A lone phenylalanine, set in a cysteine-bearing loop beside a helix, marked the site on the target, the ATP-binding subunit ClpX 2 of the ATP-dependent Clp protease from Achromobacter.

The target sequence was: MDEPKKRRRHKKQPEILRCSFCDKTQHEVRKLIAGLAVLICDECVDQCNAIIEDAELQEAKANPKSIPAYLQRQHEAVRRMLDKTLEVACLQTSSTIPSITATKH

The starting design, a 77-residue minibinder, was: SRRVERRIDEIFDQVVREARAQGLSEKSTMELDGMFRGGAHRRAGRLLAAGEVTEEQAIAMAEESAEMFRLQVAMLA

The predicted pose of the binder on its target:
Amino acid sequence: MDEPKKRRRHKKQPEILRCSFCDKTQHEVRKLIAGLAVLICDECVDQCNAIIEDAELQEAKANPKSIPAYLQRQHEAVRRMLDKTLEVACLQTSSTIPSITATKH
Amino acid sequence: SRRVERRIDEIFDQVVREARAQGLSEKSTMELDGMFRGGAHRRAGRLLAAGEVTEEQAIAMAEESAEMFRLQVAMLA
């Protein structure tokens, strides 16, 4: 009383995952991020960040008392980006030792 | 379906006009439109090709997506 093993599939059955915002697949984007029963891709995250950043700018324009706090947040954001950029750049500089003049392929 | 694609563009063109009239910036309007309209087209195309929805159902789904766009505008404006 054994079931046939033909139910075992040898074909590739890739699960297609899709961004809940734009419907692009995991093969069309760099990253999909999961929530409870939803997914968002890196491109939609970038668009969300752009919308949020614009809303904060418009609020600062409409409410001058908020400008100092807005500028402080922008300064901190730029500093964090610079720190990360320098960290990665330092890895590149360390791998390129100044006393070595070898030609690369 | 060309008919569904044209209807989707009409729906979102109207939402974009409404968003701008409510004072949403051009930048945010363009970002939201790209996200919502792009998703609506891709979703409708996929489900129609799979035979999972009729053209009228695909259009209704786009209208629901447009209502979410309108809600987002209200939260931002």

All structures, and the effect of every mutation, were computed rather than measured. The binder's second helix spanned the site, meeting target I51 and D54 at one end and the loop around target F21 and D23 at the other.

The first candidate, S28E/R46Y, replaced a serine hydrogen-bonded to target D54 and an arginine that lay against target R18 and formed a salt bridge with D23. Predicted recognition of the target was far poorer than in the starting design. No reliable placement emerged, perhaps because a carboxylate now faced one aspartate while the other had lost a positive partner.

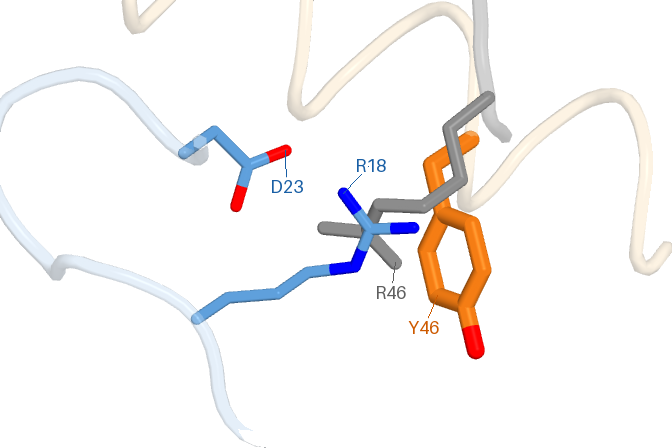
R46Y is shown with target R18 and D23, the old side chain in gray, the new in orange and the target residues in blue. In every panel, a dashed line is a polar contact in that particular model; the text counts only contacts that most of the models share.

R42F/R46L changed the same arginine along with binder R42, which hydrogen-bonded to the backbone of target C22 and rested against D23 and K24. The verdict was greatly reduced predicted binding. The binder's position became uncertain, plausibly because neither hydrophobic side chain could replace those polar bonds to the loop.

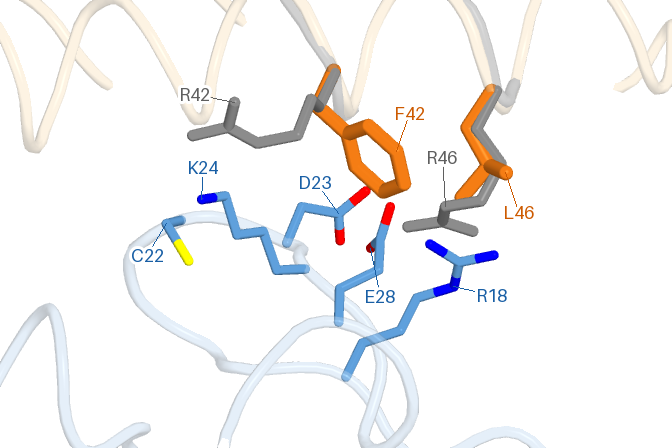
R42F/R46L is laid onto the earlier design's pose, beside target R18, C22, D23, K24 and E28.

E31W/R42L put leucine at that loop contact and tryptophan in place of a glutamate lying on target A50 and I51. The pair seemed to hurt modelled binding badly. There was no trustworthy complex to inspect, though losing the arginine's hydrogen bond was again a possible cause.

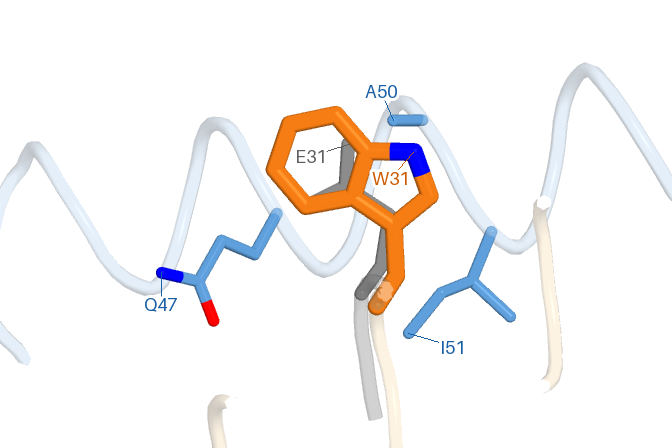
E31W is shown with target Q47, A50 and I51.

G34S/R43A altered a glycine that grazed target Q47 and an arginine that bonded to the backbone of target S20 and leaned on D23. This variant was predicted to recognize the target less well than the running best, still the starting design. Binder S34 and A43 made only glancing contacts. Binder E31 gained a hydrogen bond to target Q47, and binder R42 a salt bridge to target E28 near the like-charged R18, but these apparently did not compensate.

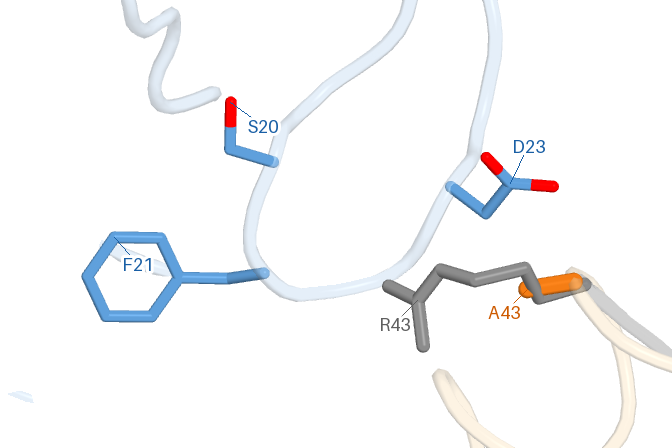
R43A is shown with target S20, F21 and D23.

M35W/G38M enlarged a methionine seated on target F21 and C44 and a glycine just within reach of target C22. The computed verdict was reduced binding. The tryptophan additionally reached target Q47, C48 and I51, and the new methionine met target K24. However, binder K27 and E31 lost their packing on the target helix, suggesting that the added bulk displaced its neighbours.

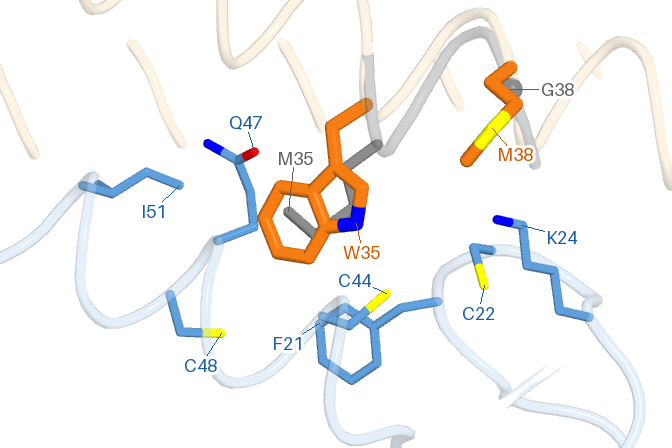
M35W/G38M is shown with target F21, C22, K24, C44, Q47, C48 and I51.

S28K/R42M exchanged the binder's hydrogen-bond donors to target D54 and the C22 backbone. This appeared very damaging to predicted binding. No dependable arrangement was found. Lysine might have suited an aspartate, but methionine could not donate the bond to the loop, and the two effects could not be separated.

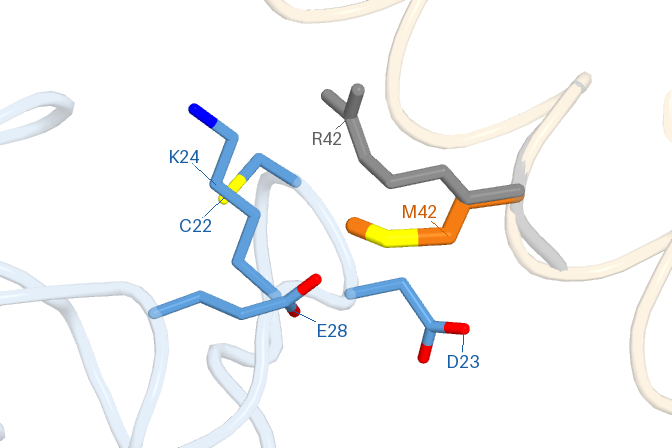
R42M is laid onto the earlier design's pose, beside target C22, D23, K24 and E28.

S25R/R46F replaced a binder loop serine, which bonded to target D54 and touched Q58, and the arginine paired with target D23. Modelled recognition fell far below that of the running best. The binder could not be placed with confidence, as with the earlier substitutions of R46, which pointed to the lost salt bridge without isolating it.

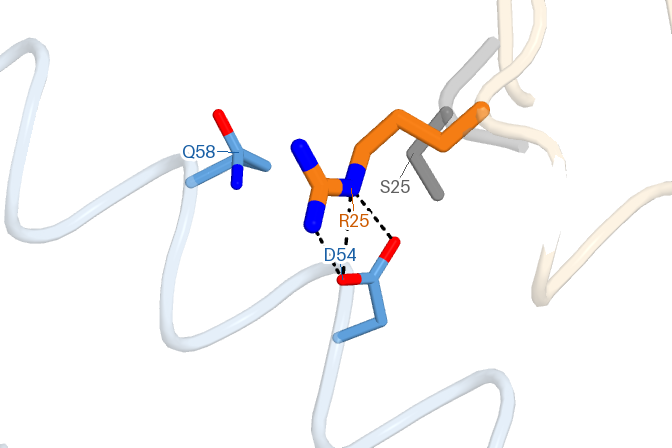
S25R is shown with target D54 and Q58.

K27Q/E31R changed a lysine resting on target D54 and the glutamate over target A50 and I51. The verdict was improved predicted binding, and this became the running best. Both new residues kept the old packing, and binder R31 added a hydrogen bond to target Q47. Arginine probably suited the spot because its aliphatic stem could cover the hydrophobic patch while its tip reached the amide, although K27Q may have contributed.

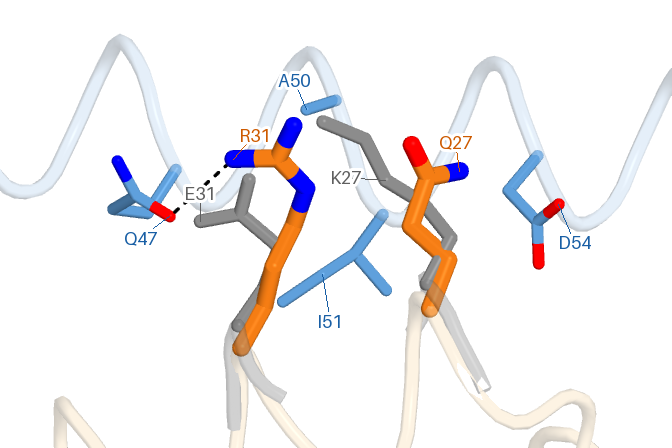
K27Q/E31R is shown with target Q47, A50, I51 and D54.

On that background, Q57E/Q72S changed two glutamines in the binder's third helix, neither in consistent contact with the target. The pair seemed to help modelled binding and was carried forward too. Neither new residue engaged the target, yet the interface shifted. Binder S28 met target I51, and binder M35 settled against target C44 and C48 and left F21. Binder S25 and Q27 eased off target Q58 and D54, respectively. Contacts at the mutated positions did not explain the gain.

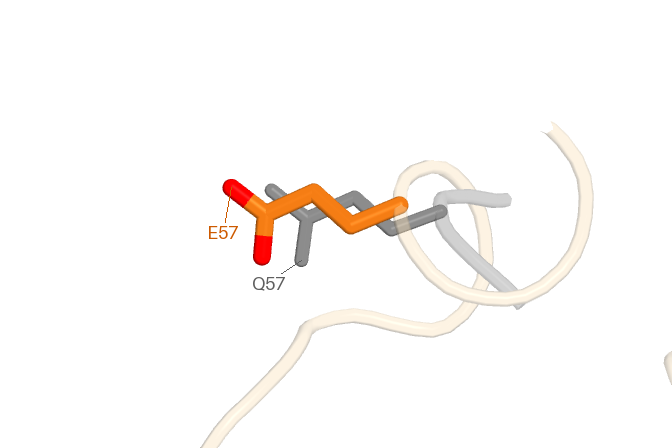
Q57E is shown, with no target residue near enough to draw.

M35Y/F36W replaced that methionine, now lying on target C44, Q47 and C48, and the adjacent phenylalanine, which sat against target F21. Predicted recognition was much poorer than in the running best. The tyrosine retained only target Q47, and the tryptophan had no lasting contact, so the larger rings probably fitted this surface badly.

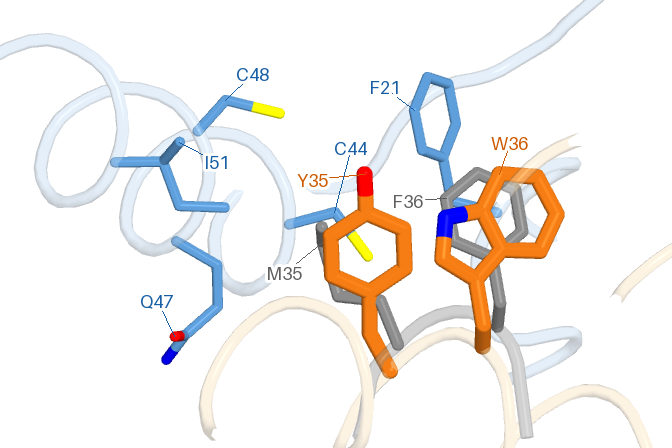
M35Y/F36W is shown with target F21, C44, Q47, C48 and I51.

Q27H/L76F altered a glutamine that brushed target A50 and D54 and a third-helix leucine touching target I51. The computed verdict was weaker binding. The histidine lay against target D54, and the phenylalanine covered target I51 and A55, so the contacts offered no clear reason for the decline.

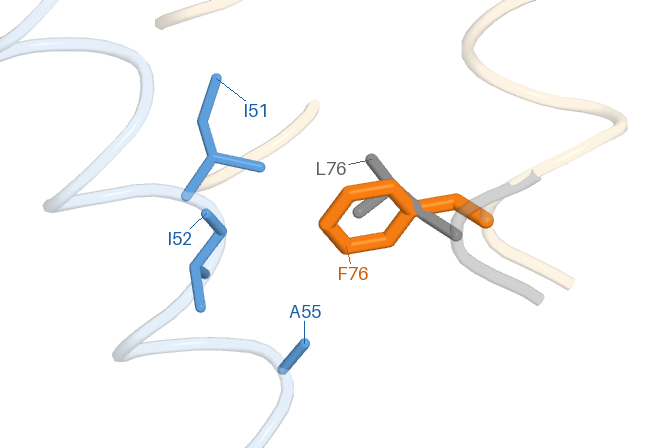
L76F is shown with target I51, I52 and A55.

R43A/L76F combined that leucine mutation with removal of the arginine that held the target S20 backbone and, by now, formed a salt bridge with D23. Together they seemed to hurt predicted binding severely. The phenylalanine spread over target I51, I52 and A55, while the alanine scarcely reached D23. The steeper fall than with Q27H/L76F suggested that the arginine's polar bonds mattered.

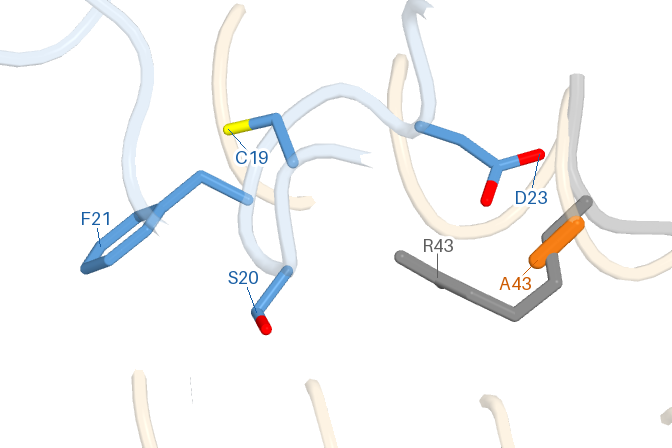
R43A is shown with target C19, S20, F21 and D23.

L32N/F36I changed the binder leucine on target I51 and the phenylalanine on target F21. Recognition was predicted to be far poorer than in the running best. No convincing complex formed, perhaps because a polar amide and a shorter, branched side chain covered the hydrophobic centre of the site poorly.

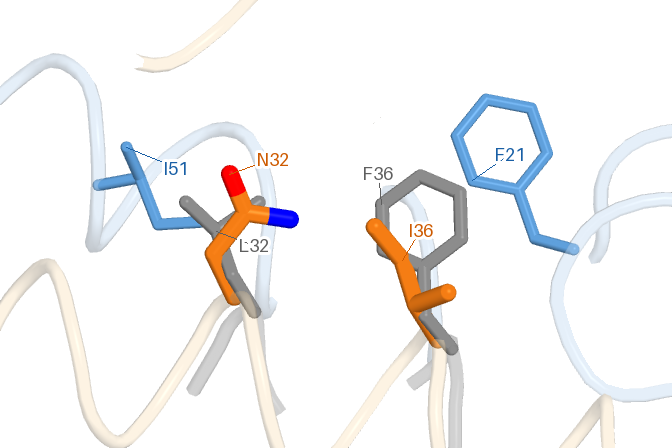
L32N/F36I is shown with target F21 and I51.

R31D/G39T replaced the arginine spanning target Q47, A50 and I51 and a glycine skimming target F21, C22 and D23. The verdict was a large loss of modelled binding. The threonine bonded to the target F21 backbone, but the aspartate kept only I51, and binder M35 left target C44 and C48. Aspartate was probably too short to reach Q47, and threonine may have propped the helix away.

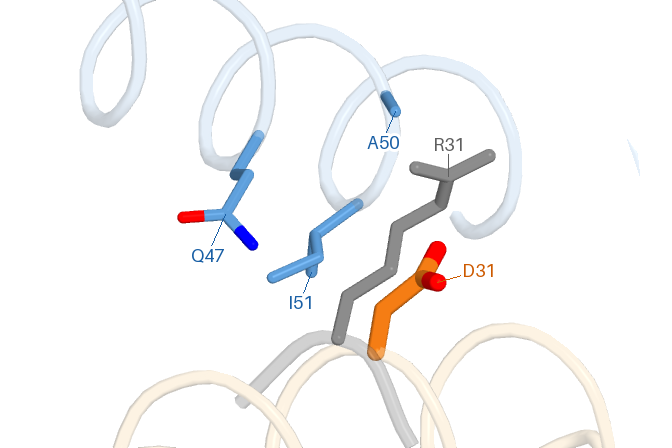
R31D is shown with target Q47, A50 and I51.

G39K/R42V changed the same glycine and the arginine that bonded to the target C22 backbone and lay along K24. This seemed to weaken predicted binding greatly. The lysine bonded to the target S20 backbone and touched F21 and C22, while the valine met only D23. As with G39T, binder S28 and M35 lost packing on the target helix, hinting that position 39 had little room for a side chain.

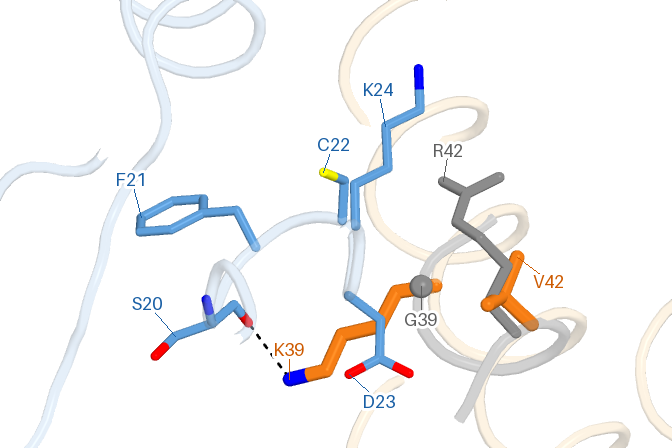
G39K/R42V is shown with target S20, F21, C22, D23 and K24.

F36H/R42Q substituted the binder's partners for target F21 and the C22 backbone. Computed recognition was poorer than in the running best. The histidine hardly reached F21, and the glutamine rested on target D23 without the backbone bond. A looser hold on the loop was the likely cost.

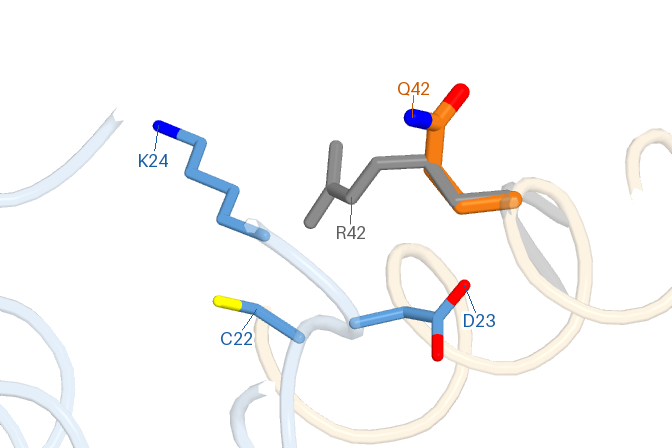
R42Q is shown with target C22, D23 and K24.

S28I/R43Q replaced the serine that touched target I51 and bonded to D54, and the arginine holding target S20 and D23. The verdict was sharply reduced predicted binding. The isoleucine contacted target I51, D54 and A55, the glutamine only grazed D23, and binder F36 came off target F21. Extra packing apparently could not replace polar bonds lost at both ends of the site.

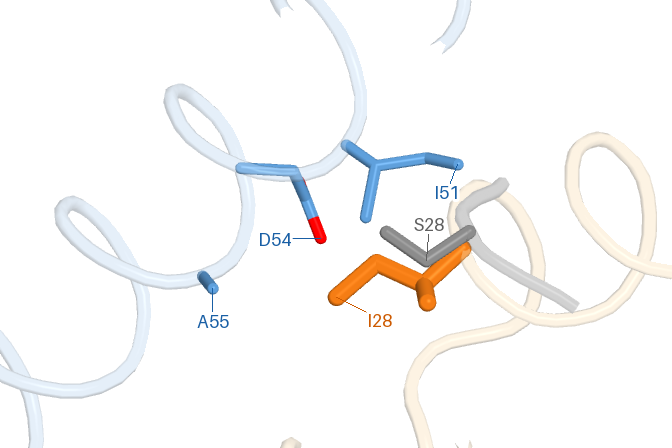
S28I is shown with target I51, D54 and A55.

S28T/A44L changed that serine and a second-helix alanine with no regular target contact. The pair seemed to hurt modelled binding. The threonine preserved the serine's interactions, but binder M35 moved from target C44 and C48 to F21, which binder F36 no longer covered. Added bulk at either position may have disturbed the central packing.

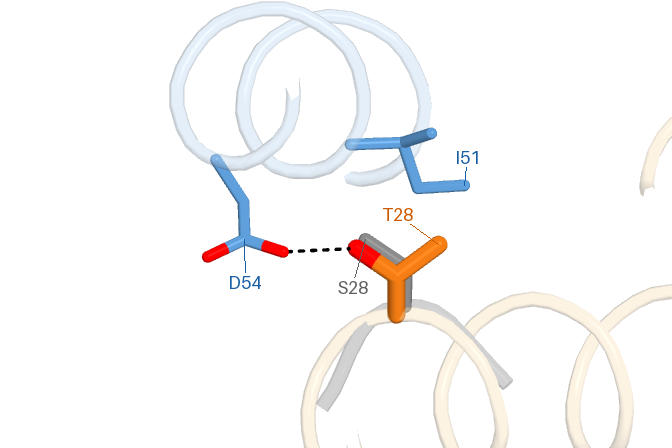
S28T is shown with target I51 and D54.

The best design overall carried K27Q/E31R/Q57E/Q72S. It was predicted to bind far better than the starting design, with a confidently modelled interface.

Its sequence was: SRRVERRIDEIFDQVVREARAQGLSEQSTMRLDGMFRGGAHRRAGRLLAAGEVTEEEAIAMAEESAEMFRLSVAMLA

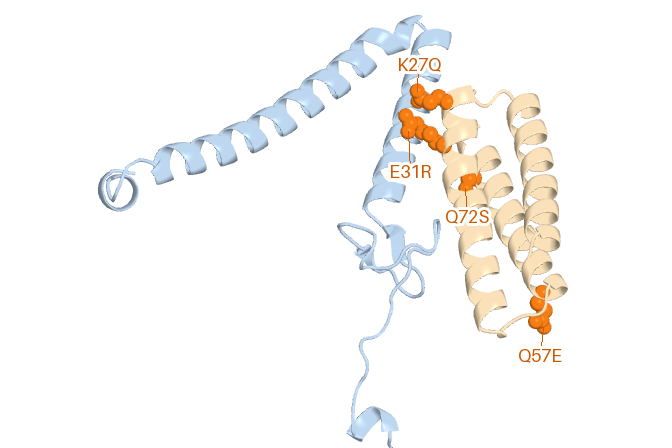
The final complex is shown with the target in pale blue, the binder in pale orange and the K27Q/E31R/Q57E/Q72S side chains as orange spheres.

The predictions favored a hydrophobic centre held between polar anchors. At the target loop, that meant binder arginines: R42 and R43 to bond to the backbone of target C22 and S20, and R43 and R46 to pair with target D23. At the other end, it meant small hydroxyl side chains, binder S25 and S28, for target D54, and a long donor, binder R31, for target Q47. In between, they favored binder L32 and L76 on target I51, a flexible M35 against target C44, Q47 and C48, and binder F36 on target F21.

They disfavored candidates that removed the loop-binding arginines, put larger aromatics or polar groups in the centre, enlarged the serines or filled the space at binder G39, even when new contacts appeared. Because mutations always came in pairs, each of these single-position preferences remained an inference.